The site on this target, a DUF5082 domain-containing protein from Streptococcus, posed a problem of mixed chemistry. Its helical surface set leucine, isoleucine, methionine and small alanines beside charged groups, so a partner had to cover nonpolar patches without stranding those charges. The starting partner was a 66-residue, three-helix minibinder. All structures and binding outcomes here were computed, and none was measured experimentally.

Target: MSASQNTINLQNEITAIDTKITALNNASSKIDGVKVKVKTTKDDMSSLHIAGQKYDEEYEDEQSGIKACKKKITSKKTSVKEVIDEQIGVLQTYRMIVSAELLASKAADKLREKYEKMKGGK

Starting binder: SPAIKKIEKLIKKLKEKQEELLDDPEATREILELFEEILEIAQGDNDIPPNTSGIEEVIELLKAFL

Backbone model:
């Protein structure tokens, strides 16, 4: 039994969907592995004591800015991952219907072959 | 969703029965019924993509054959 062009096209579509899902899973995993590290100037300045309110004020401004940046990066990571994971779910649903269409196409191929065999007298 | 899981189960049954198509009349009728059930679920679920034209065509072909 030879496969129809429709069956071949559906098989190729499933392969393309699986390639996209793999790429998205890889992207989602890379996002999970991203770390946010910030070295503070206080760690570097501990042995060089600088007295005065001005130094403390500059340190607190730096720490507040660092904290805001970390929060923004973490929020962006979460938002991007949610979009990727949602797209994976959409592709998995679509793949399931394409799989059912593939089985239908294979059934049609078998019907055509059976009919041709009957016309040929066995 | 529960509709998606039900269709996955029906696809698994179709794969198991596909080799018996047209050689065993009871298996052929079971395959027709499985495709009809998949189509009904897909048409009733707005989250599932609407391209079921191949399934619809095979249902009509199997009905004509039986």
């Amino acid at each position: 039994m030879s496969a129809s062009q429709n069956t071949i096209n559906l098989q190729n579509e499933i392969t393309a969907i699986d390639t996209k899902i793999t790429a998205l899973n890889n992207a989602s995993s890379k996002i999970d592995g991203v770390k946010v590290k910030v070295k503070t100037t206080k760690d570097d300045m501990s042995s060089l004591h600088i007295a005065g309110q001005k130094y403390d004020e500059e340190y607190e401004d730096e720490q507040s800015g660092i904290k805001a940046c970390k929060k923004k990066i973490t929020s962006k990571k979460t938002s991007v991952k949610e979009v990727i994971d949602e797209q994976i779910g959409v592709l998995q649903t679509y793949r399931m219907i394409v799989s059912a269409e593939l089985l239908a196409s294979k059934a049609a191929d078998k019907l055509r072959e059976k009919y041709e065999k009957m016309k040929g007298g066995k | 969703s529960p509709a998606i899981k039900k269709i996955e189960k029906l696809i698994k049954k179709l794969k198991e029965k596909q080799e018996e198509l047209l050689d065993d009349p009871e298996a052929t009728r079971e395959i027709l019924e499985l495709f009809e059930e998949i189509l009904e679920i897909a048409q009733g679920d707005n989250d599932i993509p609407p391209n079921t034209s191949g399934i619809e065509e095979v249902i009509e072909l199997l009905k004509a054959f039986l």

## Round 1: L21Q

After L21Q, the binder showed a large loss in predicted affinity. The loop leucine had rested against target A107 and K110, its backbone hydrogen-bonded to the latter. With glutamine, no reliable complex emerged, suggesting that a polar amide was a poor substitute for this nonpolar contact. The starting design remained the baseline.

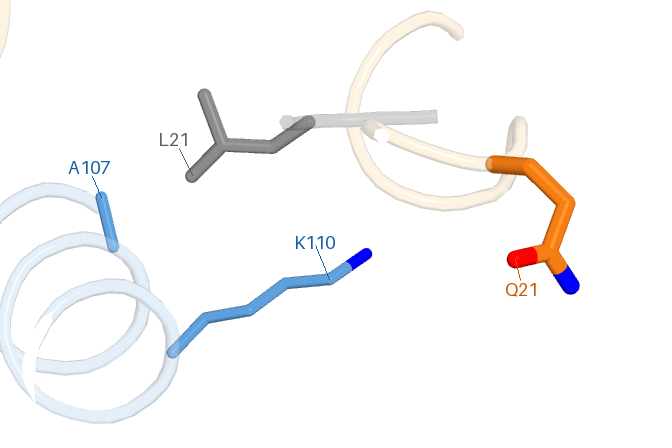
L21Q overlaid on the earlier pose near target A107 and K110, with the old side chain gray, the new one orange and target residues blue. Dashes in these pictures mark polar contacts in a single prediction; a bond that most other predictions lack is treated as absent in the text.

## Round 2: E20D

E20D left predicted binding essentially unchanged. Both acids only grazed target K110 from the end of helix 1, so shortening the side chain apparently had little to disturb. The replacement was not kept.

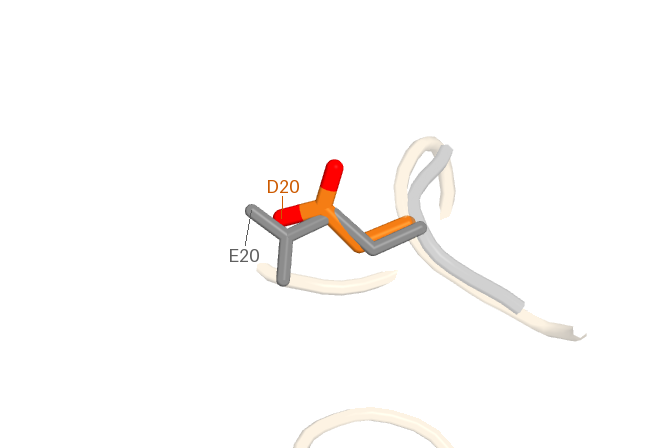
E20D, with no target residue near enough to be drawn.

## Round 3: L14I

The predicted outcome of L14I was a gain in binding. Both isomers lay against target L103 from helix 1. Elsewhere, binder I4 lost contact with target M96, and binder Q18 lost its hydrogen bond to the target L103 backbone. The contacts did not explain the gain, but this variant became the baseline.

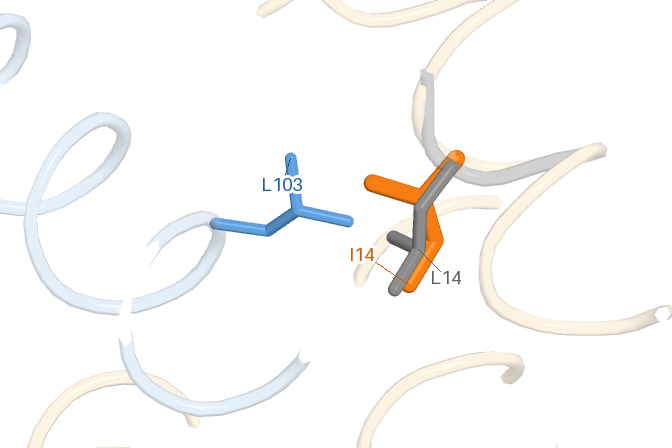
L14I beside target L103.

## Round 4: I4L+G54S

For I4L+G54S, the short answer was likely better binding. Position 4 still met target T93. In helix 3, glycine had offered only a backbone hydrogen bond to target E101; serine preserved it, nestled against that residue and added hydrogen bonds to target N6 and E101. Binder E57 also gained a salt bridge with target R112, though binder E19 lost its backbone bond to target K110. The new hydroxyl was a plausible cause, but was not tested alone. Both replacements were kept.

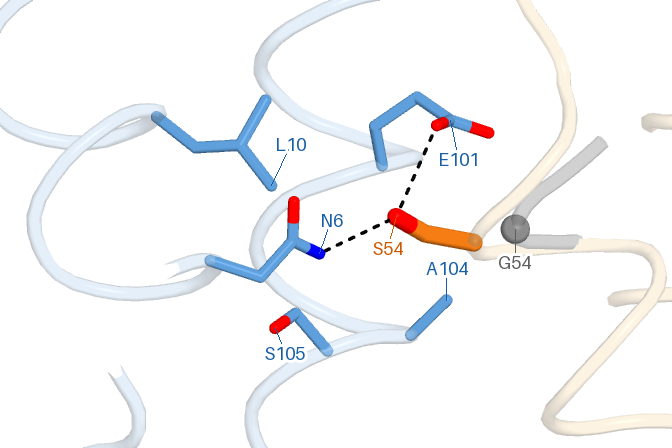
G54S among target N6, L10, E101, A104 and S105.

## Round 5: I14V+K15V+T52K

After I14V+K15V+T52K, predicted affinity stayed level with the baseline. Both valines in helix 1 still reached target L103. The loop lysine, like the threonine before it, only brushed target E101 and formed no salt bridge despite its complementary charge. The baseline stood.

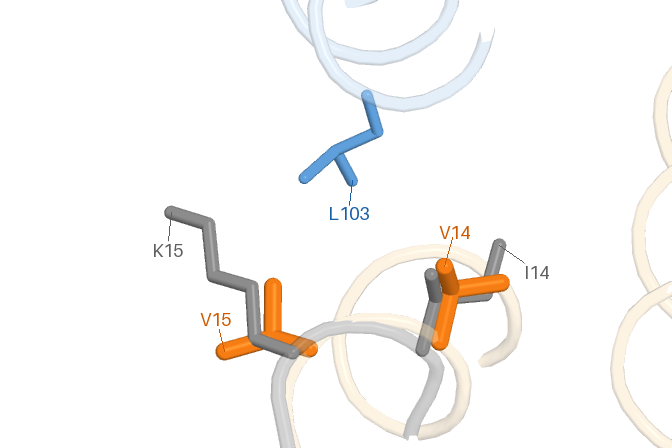
I14V and K15V beside target L103.

## Round 6: K6R+K15I+L22G

K6R+K15I+L22G strengthened predicted binding. Binder position 6 made no lasting contact, while I15 put a fully nonpolar side chain against target L103 in place of lysine. Glycine gave up the loop leucine's contacts with target K110, L111 and K114, but binder L21 now reached target L111 and binder E19 recovered its backbone bond to target K110. A more flexible loop may have settled better, although no replacement could be credited individually. All three were carried forward.

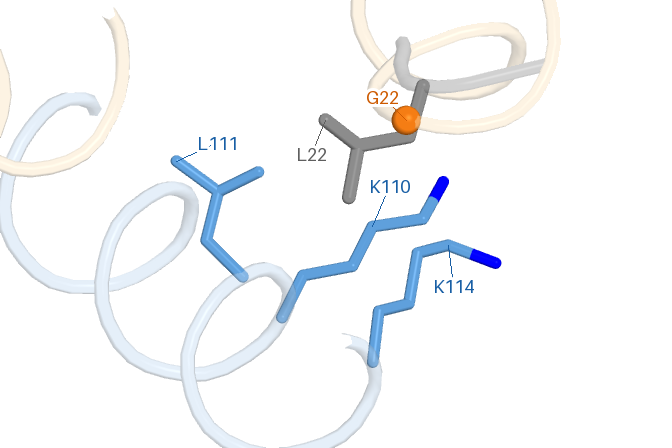
L22G near target K110, L111 and K114.

## Round 7: A3N+I11M

The computed outcome of A3N+I11M was a gain in binding. Position 3 had no persistent contact either way. In helix 1, I11 had touched target M96, A100 and L103; methionine exchanged the first of these for S99. Binder F35 and P49 also gained contacts with target A107 and I97, respectively. The flexible, unbranched methionine may have fitted this shallow patch better, though it was not tested alone. The pair joined the baseline.

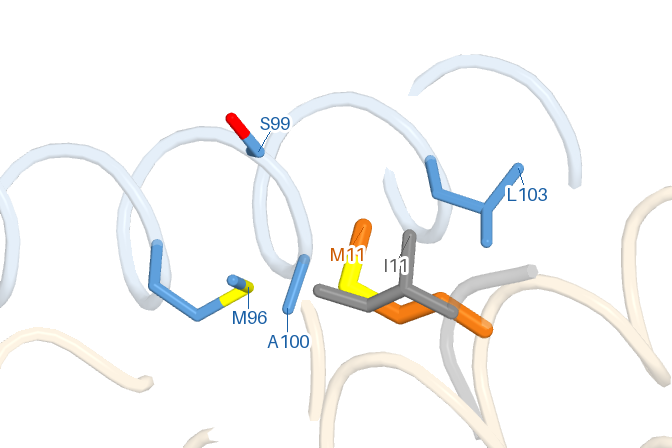
I11M among target M96, S99, A100 and L103.

## Round 8: A42I+N51S

In brief, A42I+N51S likely made no difference to binding. Isoleucine extended from helix 2 onto target I97, which alanine had scarcely reached, but binder P49 lost its contact there. Loop position 51 stayed peripheral. One nonpolar contact seemed to have been traded for another, and neither replacement was retained.

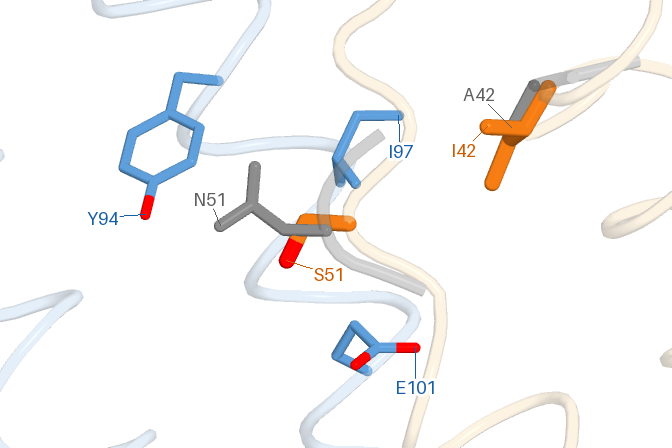
N51S and A42I near target Y94, I97 and E101.

## Round 9: A42I+D47N+P50G

After A42I+D47N+P50G, the binder was predicted to match the baseline in affinity. I42 again covered target I97. In the loop, N47 lost the aspartate's faint contact with target T93, and G50 came only marginally near I97. Binder P49 left target Y94 and I97, and binder S53 lost its backbone bond to target E101. Gains and losses may have cancelled, and the baseline held.

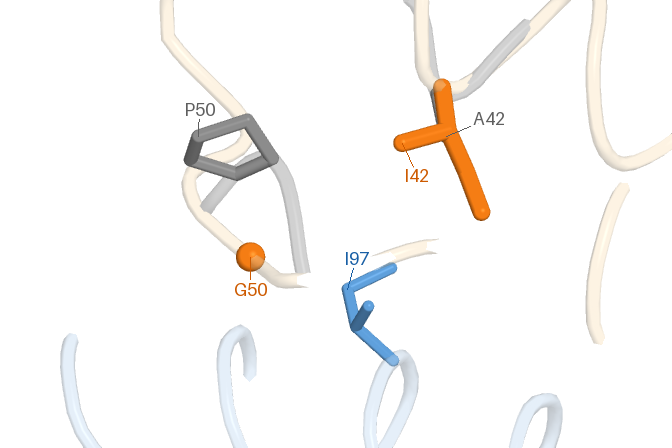
A42I and P50G near target I97.

## Round 10: A64M

A64M left modelled binding about where it was. Neither side chain engaged the target consistently from helix 3. Neighbouring binder F65 picked up a contact with target Y115, to no evident benefit, and the replacement was set aside.

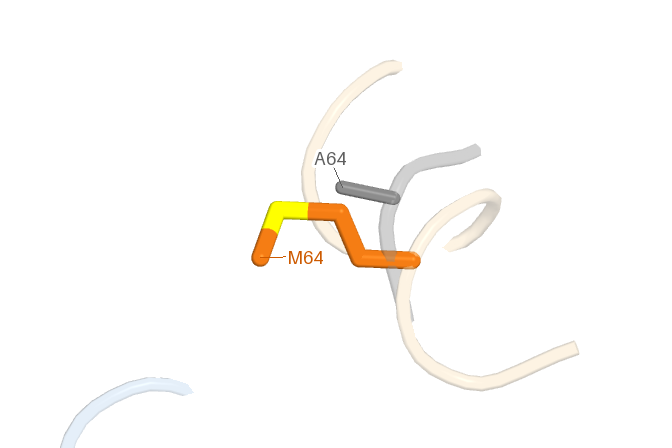
A64M, with no target residue within drawing range.

## Round 11: K13Q+Q18F+I48L

The predicted outcome of K13Q+Q18F+I48L was no real change in binding. Position 13 remained outside the interface, and loop position 48 still met target I97. In helix 1, F18 kept the backbone bond to target K110 and spread its ring across L103, K106, A107 and K110. The contacts did not reveal why this extra coverage brought no net gain. Nothing was carried forward.

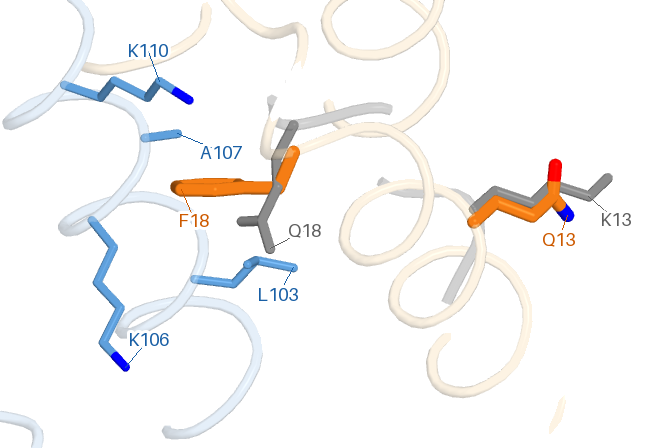
Q18F and K13Q, shown with target L103, K106, A107 and K110.

## Round 12: P49F+S53E+F65L

For P49F+S53E+F65L, the short answer was likely worse binding. The loop proline had lain on target Y94 and I97, whereas phenylalanine met I97 and A100. At the start of helix 3, E53 lost the serine's backbone bond to target E101 and brought a like charge near it. L65 still touched target L111. Repulsion, a looser loop or the smaller side chain at 65 could each have contributed, and the set was discarded.

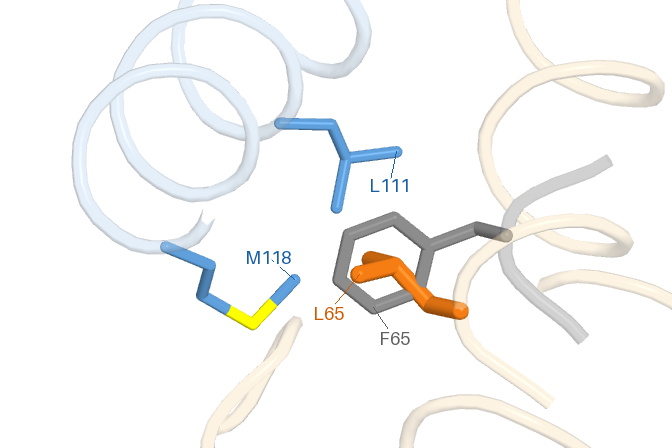
F65L near target L111 and M118.

## Round 13: G22S+I38F

After G22S+I38F, predicted affinity fell far below the baseline. S22 only skimmed target K114, while F38 pressed from helix 2 onto target A100, which isoleucine had hardly reached. Binder Q18 and E19 lost their backbone bonds to target K110, and binder L21 left target A107. The ring may have shifted the helices, or serine may have restricted the loop; the round could not separate these explanations. Neither replacement was kept.

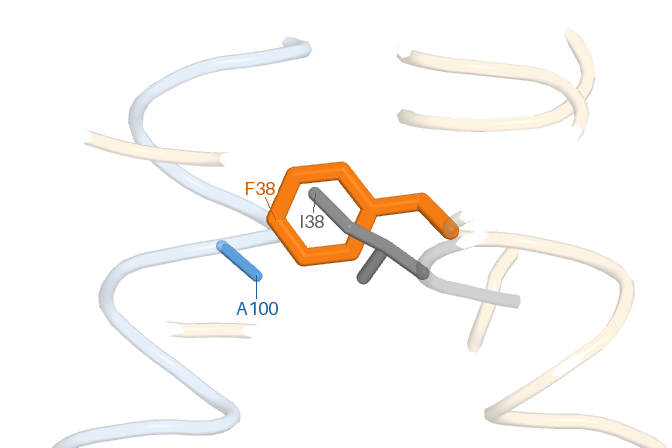
I38F beside target A100.

## Round 14: D23W+T52K+S54Y

D23W+T52K+S54Y sharply weakened predicted binding. No dependable pose was found. In the baseline, binder D23 had formed a salt bridge with target K114, binder T52 had rested on target I97, and binder S54 had bonded to target N6 and E101. Since T52K had appeared without net harm in round 5, the lost charge pair or crowding by tyrosine seemed likelier causes. The baseline was retained.

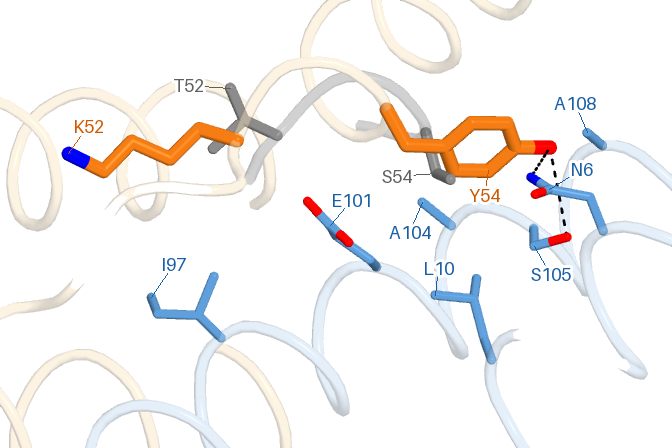
S54Y and T52K, shown with target N6, L10, I97, E101, A104, S105 and A108.

## Round 15: E16A+E19D

The expected outcome of E16A+E19D was no real change in binding. Both positions lay in helix 1, where 16 had no regular target contact. Position 19 bonded to target K110 through its backbone, which aspartate supplied just as glutamate had. The pair was not adopted.

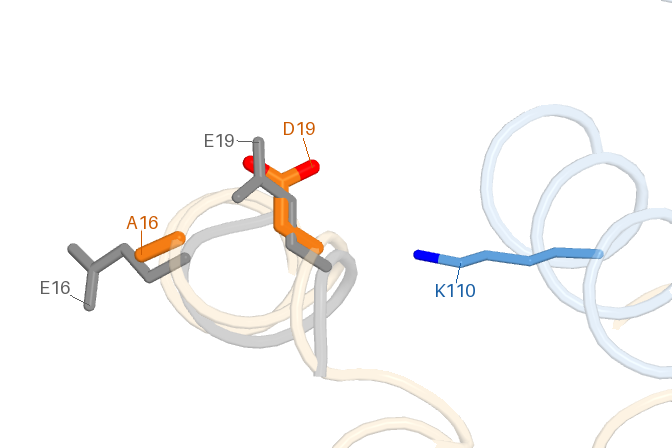
E19D and E16A, shown with target K110.

## Round 16: I48L+S54Q

In short, I48L+S54Q likely left binding as it was. Leucine again took over the contact with target I97. Glutamine kept the hydrogen bond to target N6 and the backbone bond to E101, and lay against both, but lacked the serine's side-chain bond to E101. That particular bond therefore seemed replaceable. The baseline was unchanged.

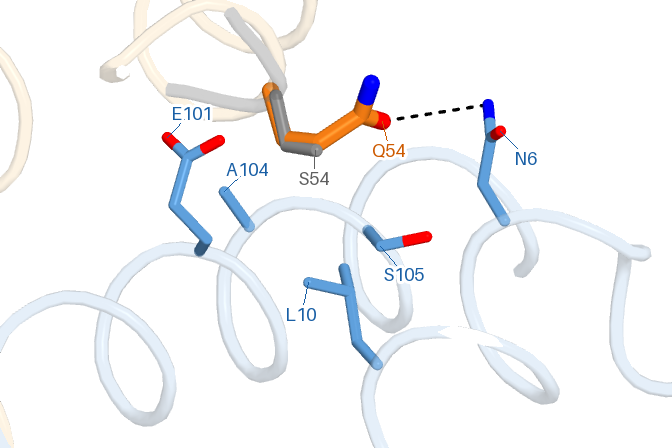
S54Q among target N6, L10, E101, A104 and S105.

## What the predictions favored

The best design emerged from round 7 and carried A3N+I4L+K6R+I11M+L14I+K15I+L22G+G54S. It had a confidently modelled interface and was predicted to bind far better than the starting design.

Final binder: SPNLKRIEKLMKKIIEKQEELGDDPEATREILELFEEILEIAQGDNDIPPNTSSIEEVIELLKAFL

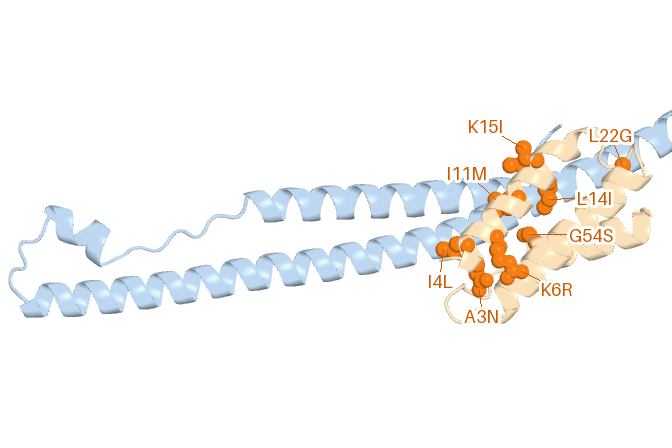
The final complex, with the target pale blue, the binder pale orange and side chains differing from the start as orange spheres.

The predictions favored a continuous nonpolar face. Binder L4 and I7 covered target M96, and binder M11, I14, I15 and F35 gathered around target L103. Binder I48 and P49 met target I97, while binder I55, V58, L61, L62 and F65 followed the target helix from A100 to L111. The clearest single-position evidence supported leucine over glutamine at binder position 21 and isoleucine over leucine at 14.

Polar contacts bordered this face. The favored design had a neutral hydrogen-bonding side chain at binder position 54 for target N6, and acids at 23 and 57 for target K114 and R112. Its backbone bonded to target E101 and K110, the latter beside a loop with glycine at binder position 22.

Extra nonpolar bulk at binder positions 18, 42 and 64 brought no predicted gain. Aromatic replacements at 23, 38, 49 and 54, glutamate at 53 and serine at 22 all appeared in designs predicted to bind worse, so the predictions favored avoiding them, although none was tested alone.